Designing a minibinder for a PepSY domain-containing protein

The target, a PepSY domain-containing protein from Rhodospirillales: MILSIRSRPILAAGALAFTLAASPALADDPPPANAQPLSQIIQTLEQQIDVAYFEEIEWNDGRWEVEYIGDDGRKREVHVDPTTAQITERN

The starting binder, 65 residues long: ETARMRVLRSYFPLKPLKGGRVAPEHAGTPIIFKSERQAEQALSEEDIKNLAAIFSRYEAARLAQ

Predicted structure:
């Protein structure tokens, strides 16, 4: 039994059922059950930032990492919280 | 192969990348997953449909530029 908790979570805490051994390089658990859908997150970004087009979107480290080209032609990167859609600019 | 994977593939045909990563074949769909399993776990069927609509709009705008 991998160092899992003896007590069972009753709800969709099936996170304890995720016993796949993940290295830190593979530590991309799926978004949590209460996360907003990615499509809604993208729509929220469209309302808050000026996107000419998206270059790369990736689920990493428990958040969406979004690279885009702004209307000024500069490549930018934001991180988006999957539950709140809070935007954090990398630079 | 799950029913969700069939829906995903019908909206976002995936191509393999290096290291087991996958990305939609359609240009202008910039989402990269580390595996097909990650794609299935991250997106619902409704989400996949909505994303396809969003990125089709960007592709049309980009080609018009």
């Amino acid at each position: 039994m991998i160092l899992s908790i003896r007590s069972r979570p009753i709800l969709a805490a099936g996170a304890l059922a995720f016993t796949l051994a993940a290295s830190p390089a593979l530590a991309d658990d799926p978004p949590p059950a209460n996360a907003q859908p990615l499509s809604q997150i993208i729509q929220t970004l469209e309302q808050q930032i000026d996107v000419a087009y998206f270059e790369e979107i990736e689920w990493n480290d428990g958040r969406w990492e979004v690279e885009y080209i702004g209307d000024d032609g500069r490549k930018r990167e934001v991180h988006v919280d999957p539950t709140t859609a809070q935007i954090t600019e990398r630079n | 192969e799950t029913a969700r994977m069939r829906v995903l593939r019908s909206y976002f045909p995936l191509k393999p990348l290096k290291g087991g990563r996958v990305a939609p074949e359609h240009a202008g769909t910039p989402i990269i997953f580390k595996s097909e399993r990650q794609a299935e776990q991250a997106l619902s069927e409704e989400d996949i449909k909505n994303l396809a609509a969003i990125f089709s709009r960007y592709e049309a705008a980009r080609l018009a530029q």

The site includes a target helix carrying Leu38, Ser39, Gln43 and Glu46, a strand region from Ala52 to Trp59, and loop residues such as Pro30, Pro31 and Pro37. The binder's third strand pairs with the target at Ile57, while its third helix lies across the target's helix and reaches Tyr53. All structures and binding outcomes here are computed predictions, with no measured affinities behind them.

Every substitution is in the binder. Each mutant is made from, and compared with, the current lead, initially the starting binder.

Mutant 1. Binder Ala42 touches target Pro31, binder Asp47 hydrogen-bonds to target Leu38 and Ser39, and binder Tyr58 hydrogen-bonds to target Glu46. Could A42N, D47Y and Y58F cost the binder some of its grip? Prediction: Yes, the grip loosens greatly, and no reliable pose emerges. Losing both the carboxylate and the hydroxyl probably removes polar anchors, though their separate roles are unresolved.

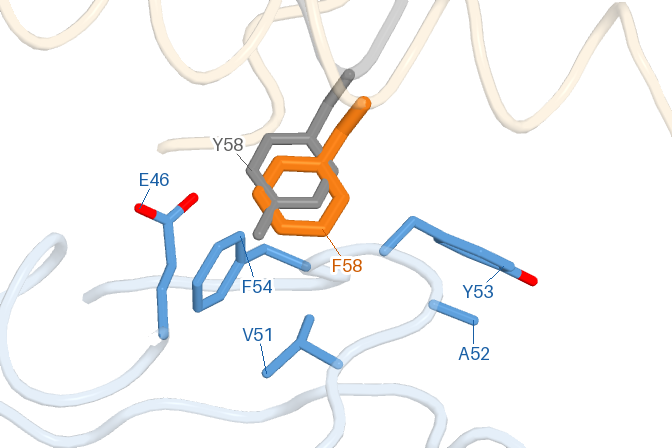
Y58F near target Glu46, Tyr53 and Phe54, overlaid on the earlier pose, with the old side chain gray, the new one orange and target residues blue. Each close-up shows one of several predicted models, with close polar atoms joined by dashes; the description keeps to bonds found in a majority of the models.

Mutant 2. Binder Gln41 meets target Pro30, while binder Leu51 and Ile54 cover the target helix from Leu38 to Gln43. Is the Q41L, L51M, I54S mutant a stronger binder than the current lead? Prediction: No, weaker, and its placement is uncertain. Serine may be too small and polar to replace isoleucine against that helix.

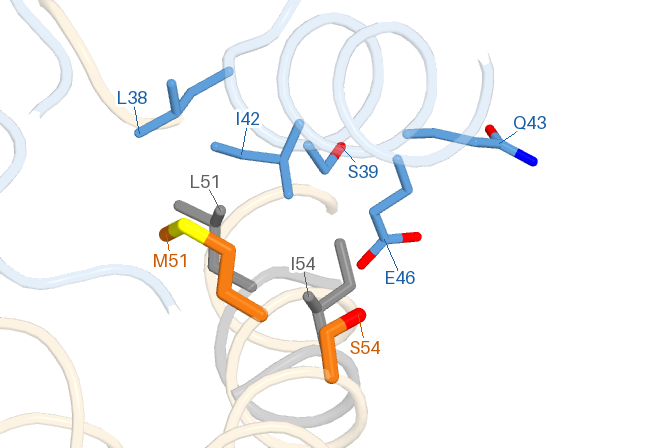
L51M and I54S beside target Leu38, Ser39, Ile42 and Gln43.

Mutant 3. Binder Gln38 grazes target Asp28 and Trp59, and binder Asp47 bonds to the start of the target helix. What do Q38R and D47F do to the strength of the complex? Prediction: They weaken it sharply, leaving no dependable pose. A bulky ring probably fits poorly where aspartate accepted backbone hydrogen bonds.

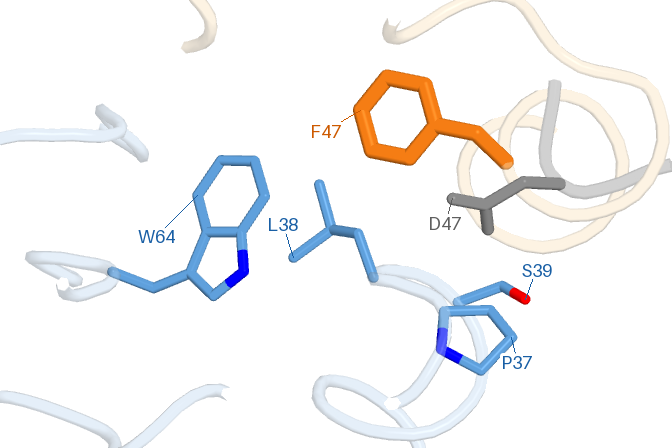
D47F near target Pro37, Leu38 and Ser39, overlaid on the earlier pose.

Mutant 4. Binder Leu43, in a loop, rests against target Leu38, and binder Asn50 skims target Ser39. How do L43K and N50D affect recognition of the target? Prediction: Recognition suffers. Binder Lys43 finds no lasting partner, Asp50 remains marginal, and binder Ala42 and Ile54 lose touch with target Pro31 and Gln43, respectively. The new charges may unsettle nearby packing.

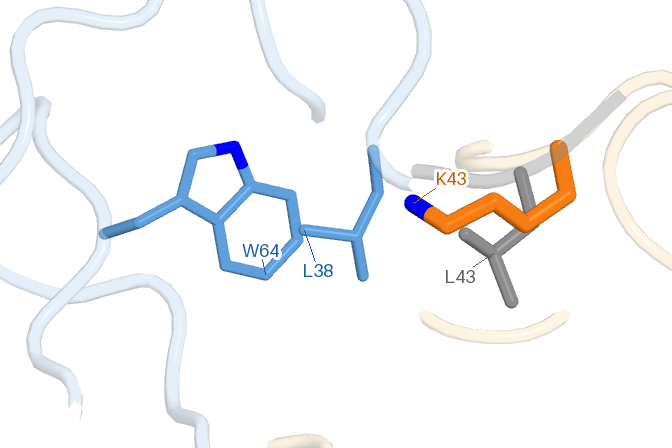
L43K with target Leu38 and Trp64.

Mutant 5. Binder Pro30 lies against target Phe54, Glu55 and Ile57, binder Asp47 bonds to target Leu38 and Ser39, and binder Arg62 leans on target Tyr53. Is complex formation favoured or disfavoured by P30I, D47L and R62W? Prediction: Strongly disfavoured, with no trustworthy pose. Leucine cannot make aspartate's side-chain hydrogen bonds and is bulkier, although the other substitutions may contribute.

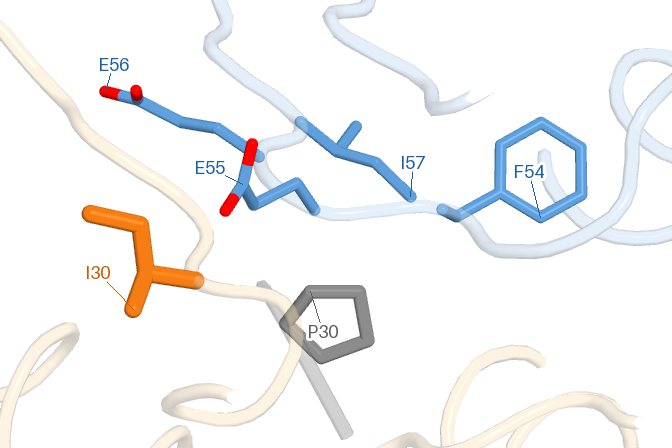
P30I beside target Phe54 through Ile57.

Mutant 6. Binder Lys34 forms a salt bridge with target Glu58, and binder Asp47 engages the target helix. Could K34E and D47N cost the binder some of its grip? Prediction: Yes, a great deal, and no clear pose remains. Glutamate would face a like charge, while neutral asparagine may suit the helix end less well than aspartate.

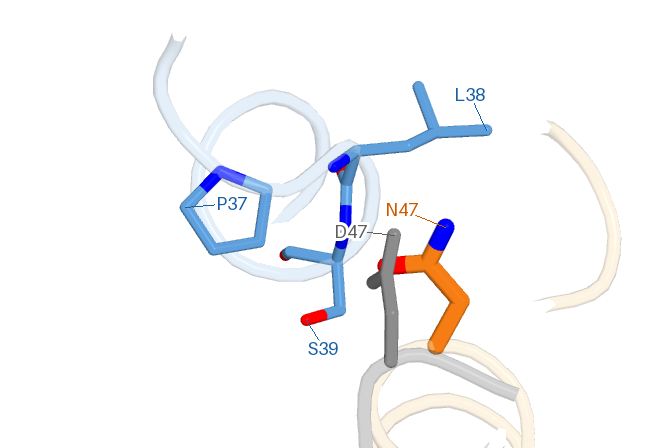
D47N near target Pro37, Leu38 and Ser39, overlaid on the earlier pose.

Mutant 7. Binder Gln41 touches target Pro30, binder Leu43 touches target Leu38, and binder Ile54 covers target Ser39 and Gln43. Is the Q41Y, L43M, I54S mutant a stronger binder than the current lead? Prediction: No, much weaker, without a convincing pose. Serine at 54 again accompanies a loss, but the larger drop suggests that the other substitutions matter too.

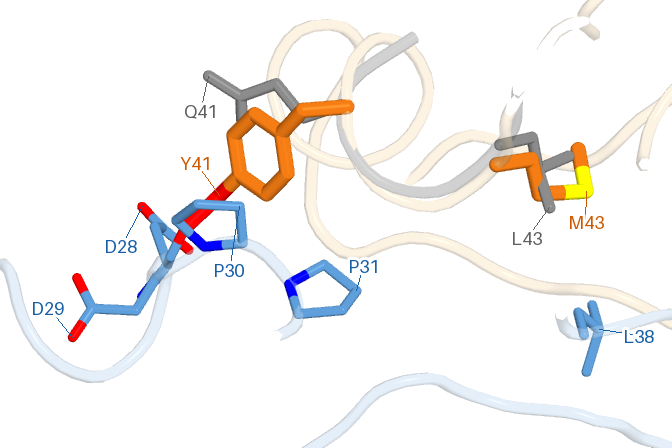
Q41Y and L43M near target Pro30, Pro31 and Leu38.

Mutant 8. Binder Leu43 and Arg62 contact target Leu38 and Tyr53, respectively. What do L43S and R62S do to the strength of the complex? Prediction: Nothing notable, so the current lead stays. Neither serine keeps a regular contact, suggesting that both original contacts are dispensable here.

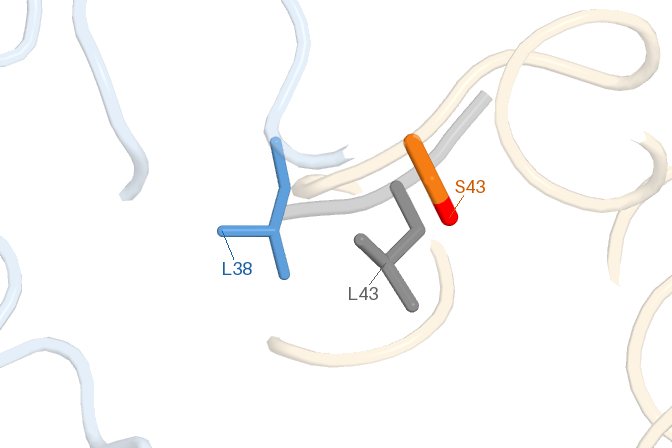
L43S beside target Leu38.

Mutant 9. Binder Pro30 and Ile32 both make backbone hydrogen bonds with target Ile57, and Ile32 also touches target Glu56. How do P30D and I32F affect recognition? Prediction: It looks essentially the same, and neither is kept. Binder Asp30 adds a backbone bond to target Glu55, and binder Phe32 adds one to target Trp59. However, Asp30 sits near target Glu56, and repulsion may cancel the longer strand pairing.

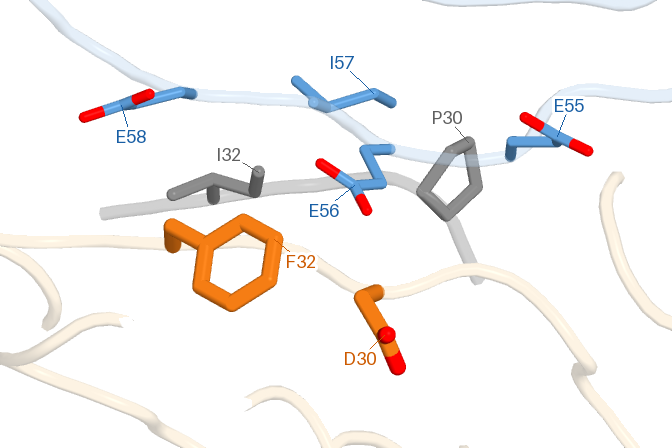
P30D and I32F along target Glu55 through Glu58, with the old binder overlaid on the new pose.

Mutant 10. Binder Ile32 lies against target Glu56, and binder Lys34 pairs with target Glu58. Is complex formation favoured or disfavoured by I32Q and K34R? Prediction: Neither, and the current lead stands. Binder Gln32 preserves the old contacts, while Arg34 merely brushes target Ala27 and Asp28. The lost salt bridge appears not to be essential.

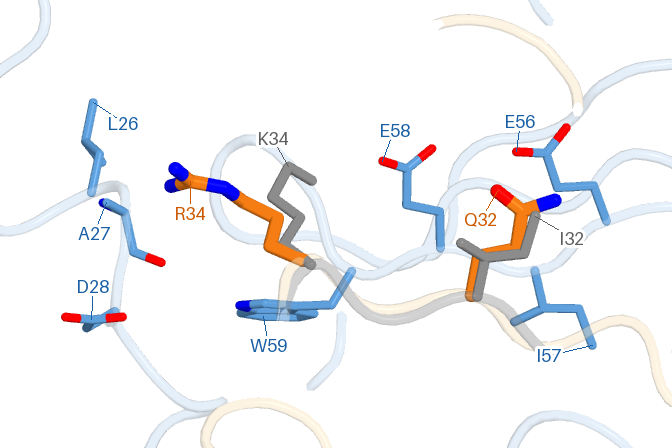
K34R and I32Q near target Ala27, Asp28, Glu56 and Glu58.

Mutant 11. Binder Ala42 touches target Pro31, and binder Asp47 hydrogen-bonds to target Leu38 and Ser39. Could A42L and D47P cost the binder some of its grip? Prediction: No, the grip tightens, and this becomes the current lead. Binder Leu42 reaches target Trp59 and Trp64 as well as Pro31. Binder Pro47 touches only target Pro37, but binder Glu46 now bonds to the target's Leu38 backbone. Compact proline may let that neighbour take over part of aspartate's job.

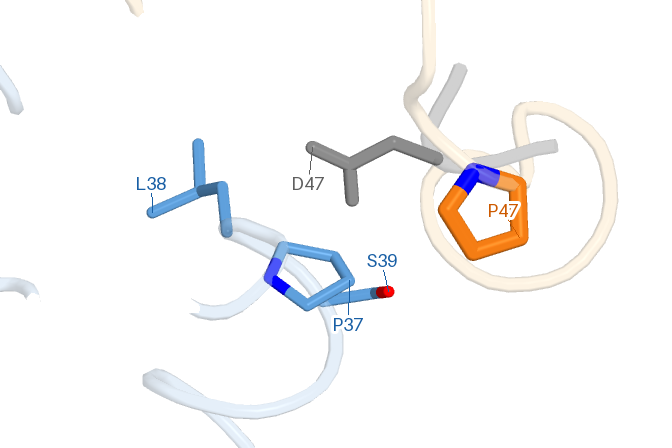
D47P beside target Pro37, Leu38 and Ser39.

Mutant 12. Binder Ile54 now covers target Ser39, Ile42 and Gln43, and binder Ala61 touches target Tyr53. Is the I54M, A61S mutant a stronger binder than the current lead? Prediction: No, weaker. Binder Met54 trades target Gln43 for Leu38, Ser61 makes only glancing contact, and binder Leu51 and Phe55 each lose a hydrophobic partner. Branched isoleucine may seat the helix better.

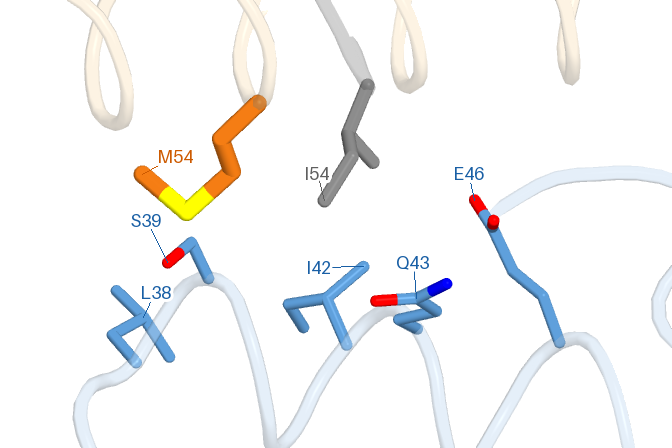
I54M among target Leu38, Ser39, Ile42 and Gln43.

Mutant 13. Binder Ile32 lies against target Glu56 and Glu58, and binder Lys34 now hydrogen-bonds to target Asn60. What do I32V and K34L do to the strength of the complex? Prediction: They weaken it severely, and the pose becomes unreliable. Valine offers less surface, and leucine removes a positive charge beside an acidic strand; either could matter.

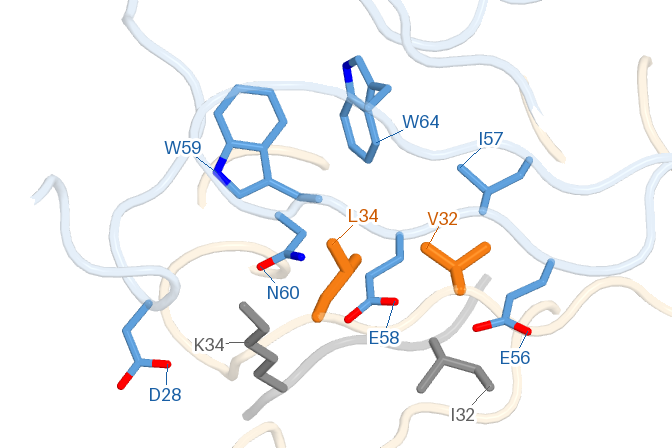
I32V and K34L near target Glu56, Glu58 and Asn60.

Mutant 14. Binder Gln41 skims target Pro30 and Pro31, binder Leu51 covers target Leu38 and Ser39, and binder Arg62 meets target Tyr53. How do Q41R, L51R and R62L affect recognition? Prediction: Recognition suffers badly, with no credible pose. A charged arginine against the target's Leu38 is a plausible cause, though it is not tested alone.

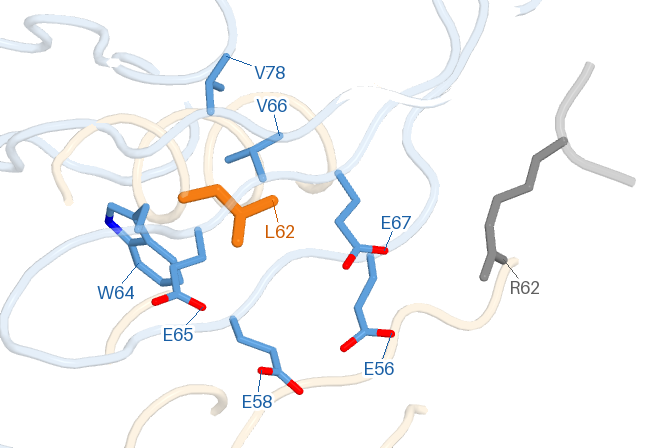
R62L overlaid on the earlier pose, with target Glu56, Glu58, Trp64 and Glu65.

Mutant 15. Binder Pro24 has no regular target contact, binder Pro30 lies against target Phe54, Glu55 and Ile57, and binder Pro47 touches target Pro37. Is complex formation favoured or disfavoured by P24A, P30A and P47D? Prediction: Strongly favoured, making this the current lead. Binder Asp47 recovers its bonds to target Leu38 and Ser39, and Ala24 stays out of contact. Binder Ala30 gains a backbone bond to target Glu55, and binder Thr29 bonds to the target's Phe54 backbone. Alanine probably extends the pairing by supplying the backbone NH that proline lacks, without aspartate's charge, but the gain belongs to the whole set.

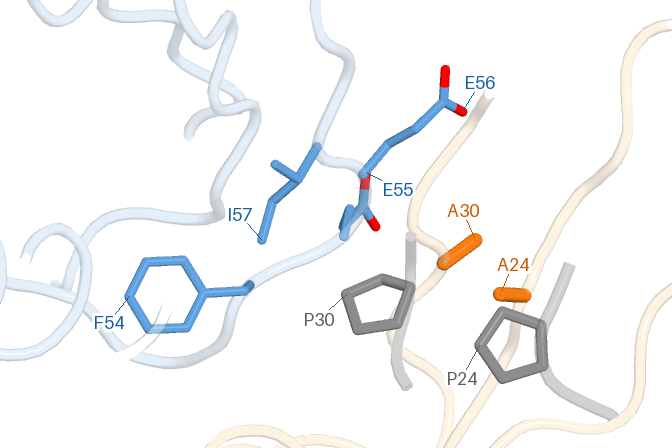
P30A and P24A, with target Phe54 through Ile57.

Mutant 16. Binder Thr29 and Gln38 hydrogen-bond to the backbones of target Phe54 and Asp28, respectively. Could T29P and Q38N cost the binder some of its grip? Prediction: Yes, the grip loosens. Binder Asn38 bonds to target Asp28 and Asp29, but Pro29, unable to donate a hydrogen bond, only nestles against target Phe54 and Glu55. Binder Arg62 and Gln65 also leave target Tyr53. These losses probably outweigh the gains elsewhere.

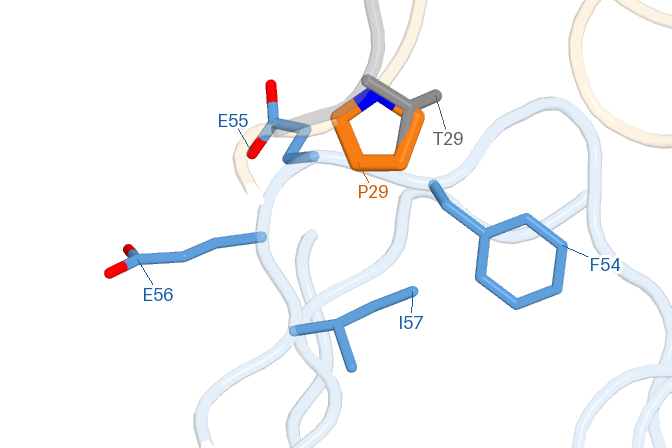
T29P beside target Phe54 and Glu55.

Mutant 17. Binder Pro13 makes no lasting target contact, while binder Leu42 touches target Pro31, Trp59 and Trp64. Is the P13K, L42A mutant a stronger binder than the current lead? Prediction: Yes, stronger, and it takes the lead. Binder Lys13 has no steady partner, and Ala42 keeps only target Pro31. Binder Arg21 gains a salt bridge to target Glu58, and binder Ile32 a backbone bond to target Trp59. The smaller residue may let the strands settle together, or lysine may complement the acidic target from a distance.

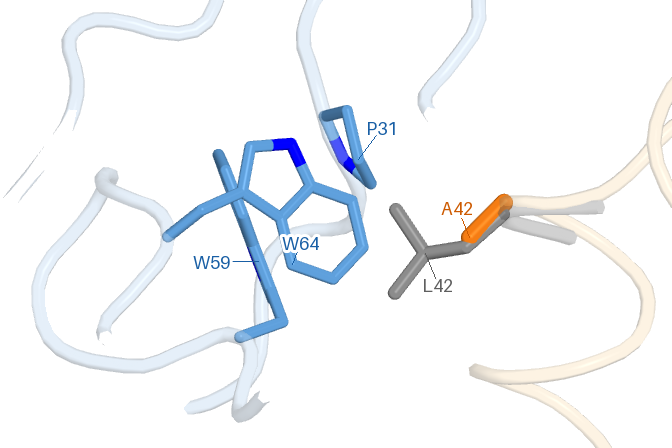
L42A near target Pro31, Trp59 and Trp64.

Mutant 18. Binder Ile32 pairs with the target strand and touches its Glu58, binder Leu51 covers target Leu38 and Ser39, and binder Ala61 grazes target Ala52 and Tyr53. What do I32R, L51I and A61K do to the strength of the complex? Prediction: They weaken it. Binder Arg32 forms salt bridges with target Glu56 and Glu58, Ile51 reaches target Ile42, and Lys61 remains peripheral. Yet binder Arg21 loses its bridge and Ala30 its bond to target Glu55, so the new charge pairs may simply displace useful interactions.

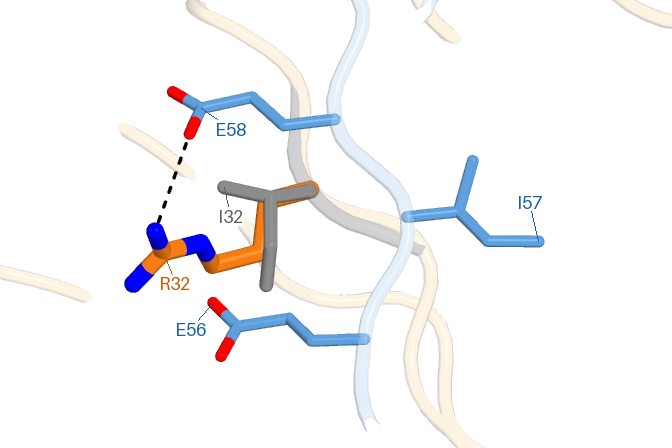
I32R beside target Glu56, Ile57 and Glu58.

The best design overall is mutant 17, which differs from the start by P13K, P24A and P30A and is predicted to bind far better.

Its sequence: ETARMRVLRSYFKLKPLKGGRVAAEHAGTAIIFKSERQAEQALSEEDIKNLAAIFSRYEAARLAQ

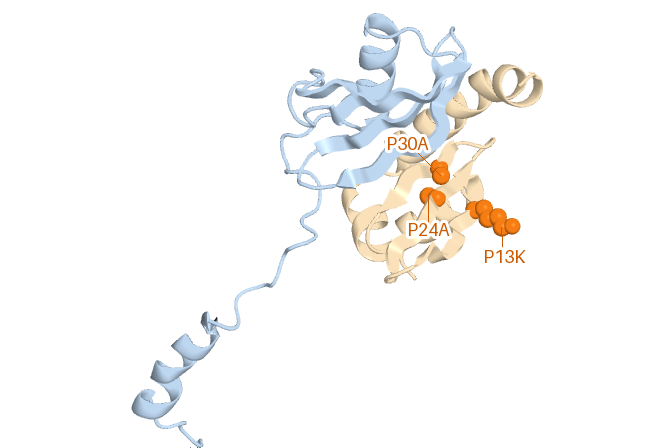
The final complex, with the target pale blue, the binder pale orange and side chains that differ from the start as orange spheres.

What does this target want from a binder? The predictions favour backbone pairing along target Phe54 to Trp59, supplied by binder positions 29 to 32. Threonine suits 29 and small, neutral alanine suits 30, whereas proline at either sacrifices a hydrogen bond. Position 32 tolerates some variety. Basic residues at binder 21 and 34 suit the acidic surroundings, although extra salt bridges do not guarantee a predicted gain.

At the target helix, the predictions favour binder Asp47 against Leu38 and Ser39, with hydrophobic Leu51 and Ile54 alongside. Binder Arg57 and Tyr58 engage target Glu46, and alanine suffices at binder 42. They argue against bulky residues at 47, serine at 54, a charge at 51, and acidic or greasy residues at 34. Because substitutions always come in groups, each of these preferences remains an inference.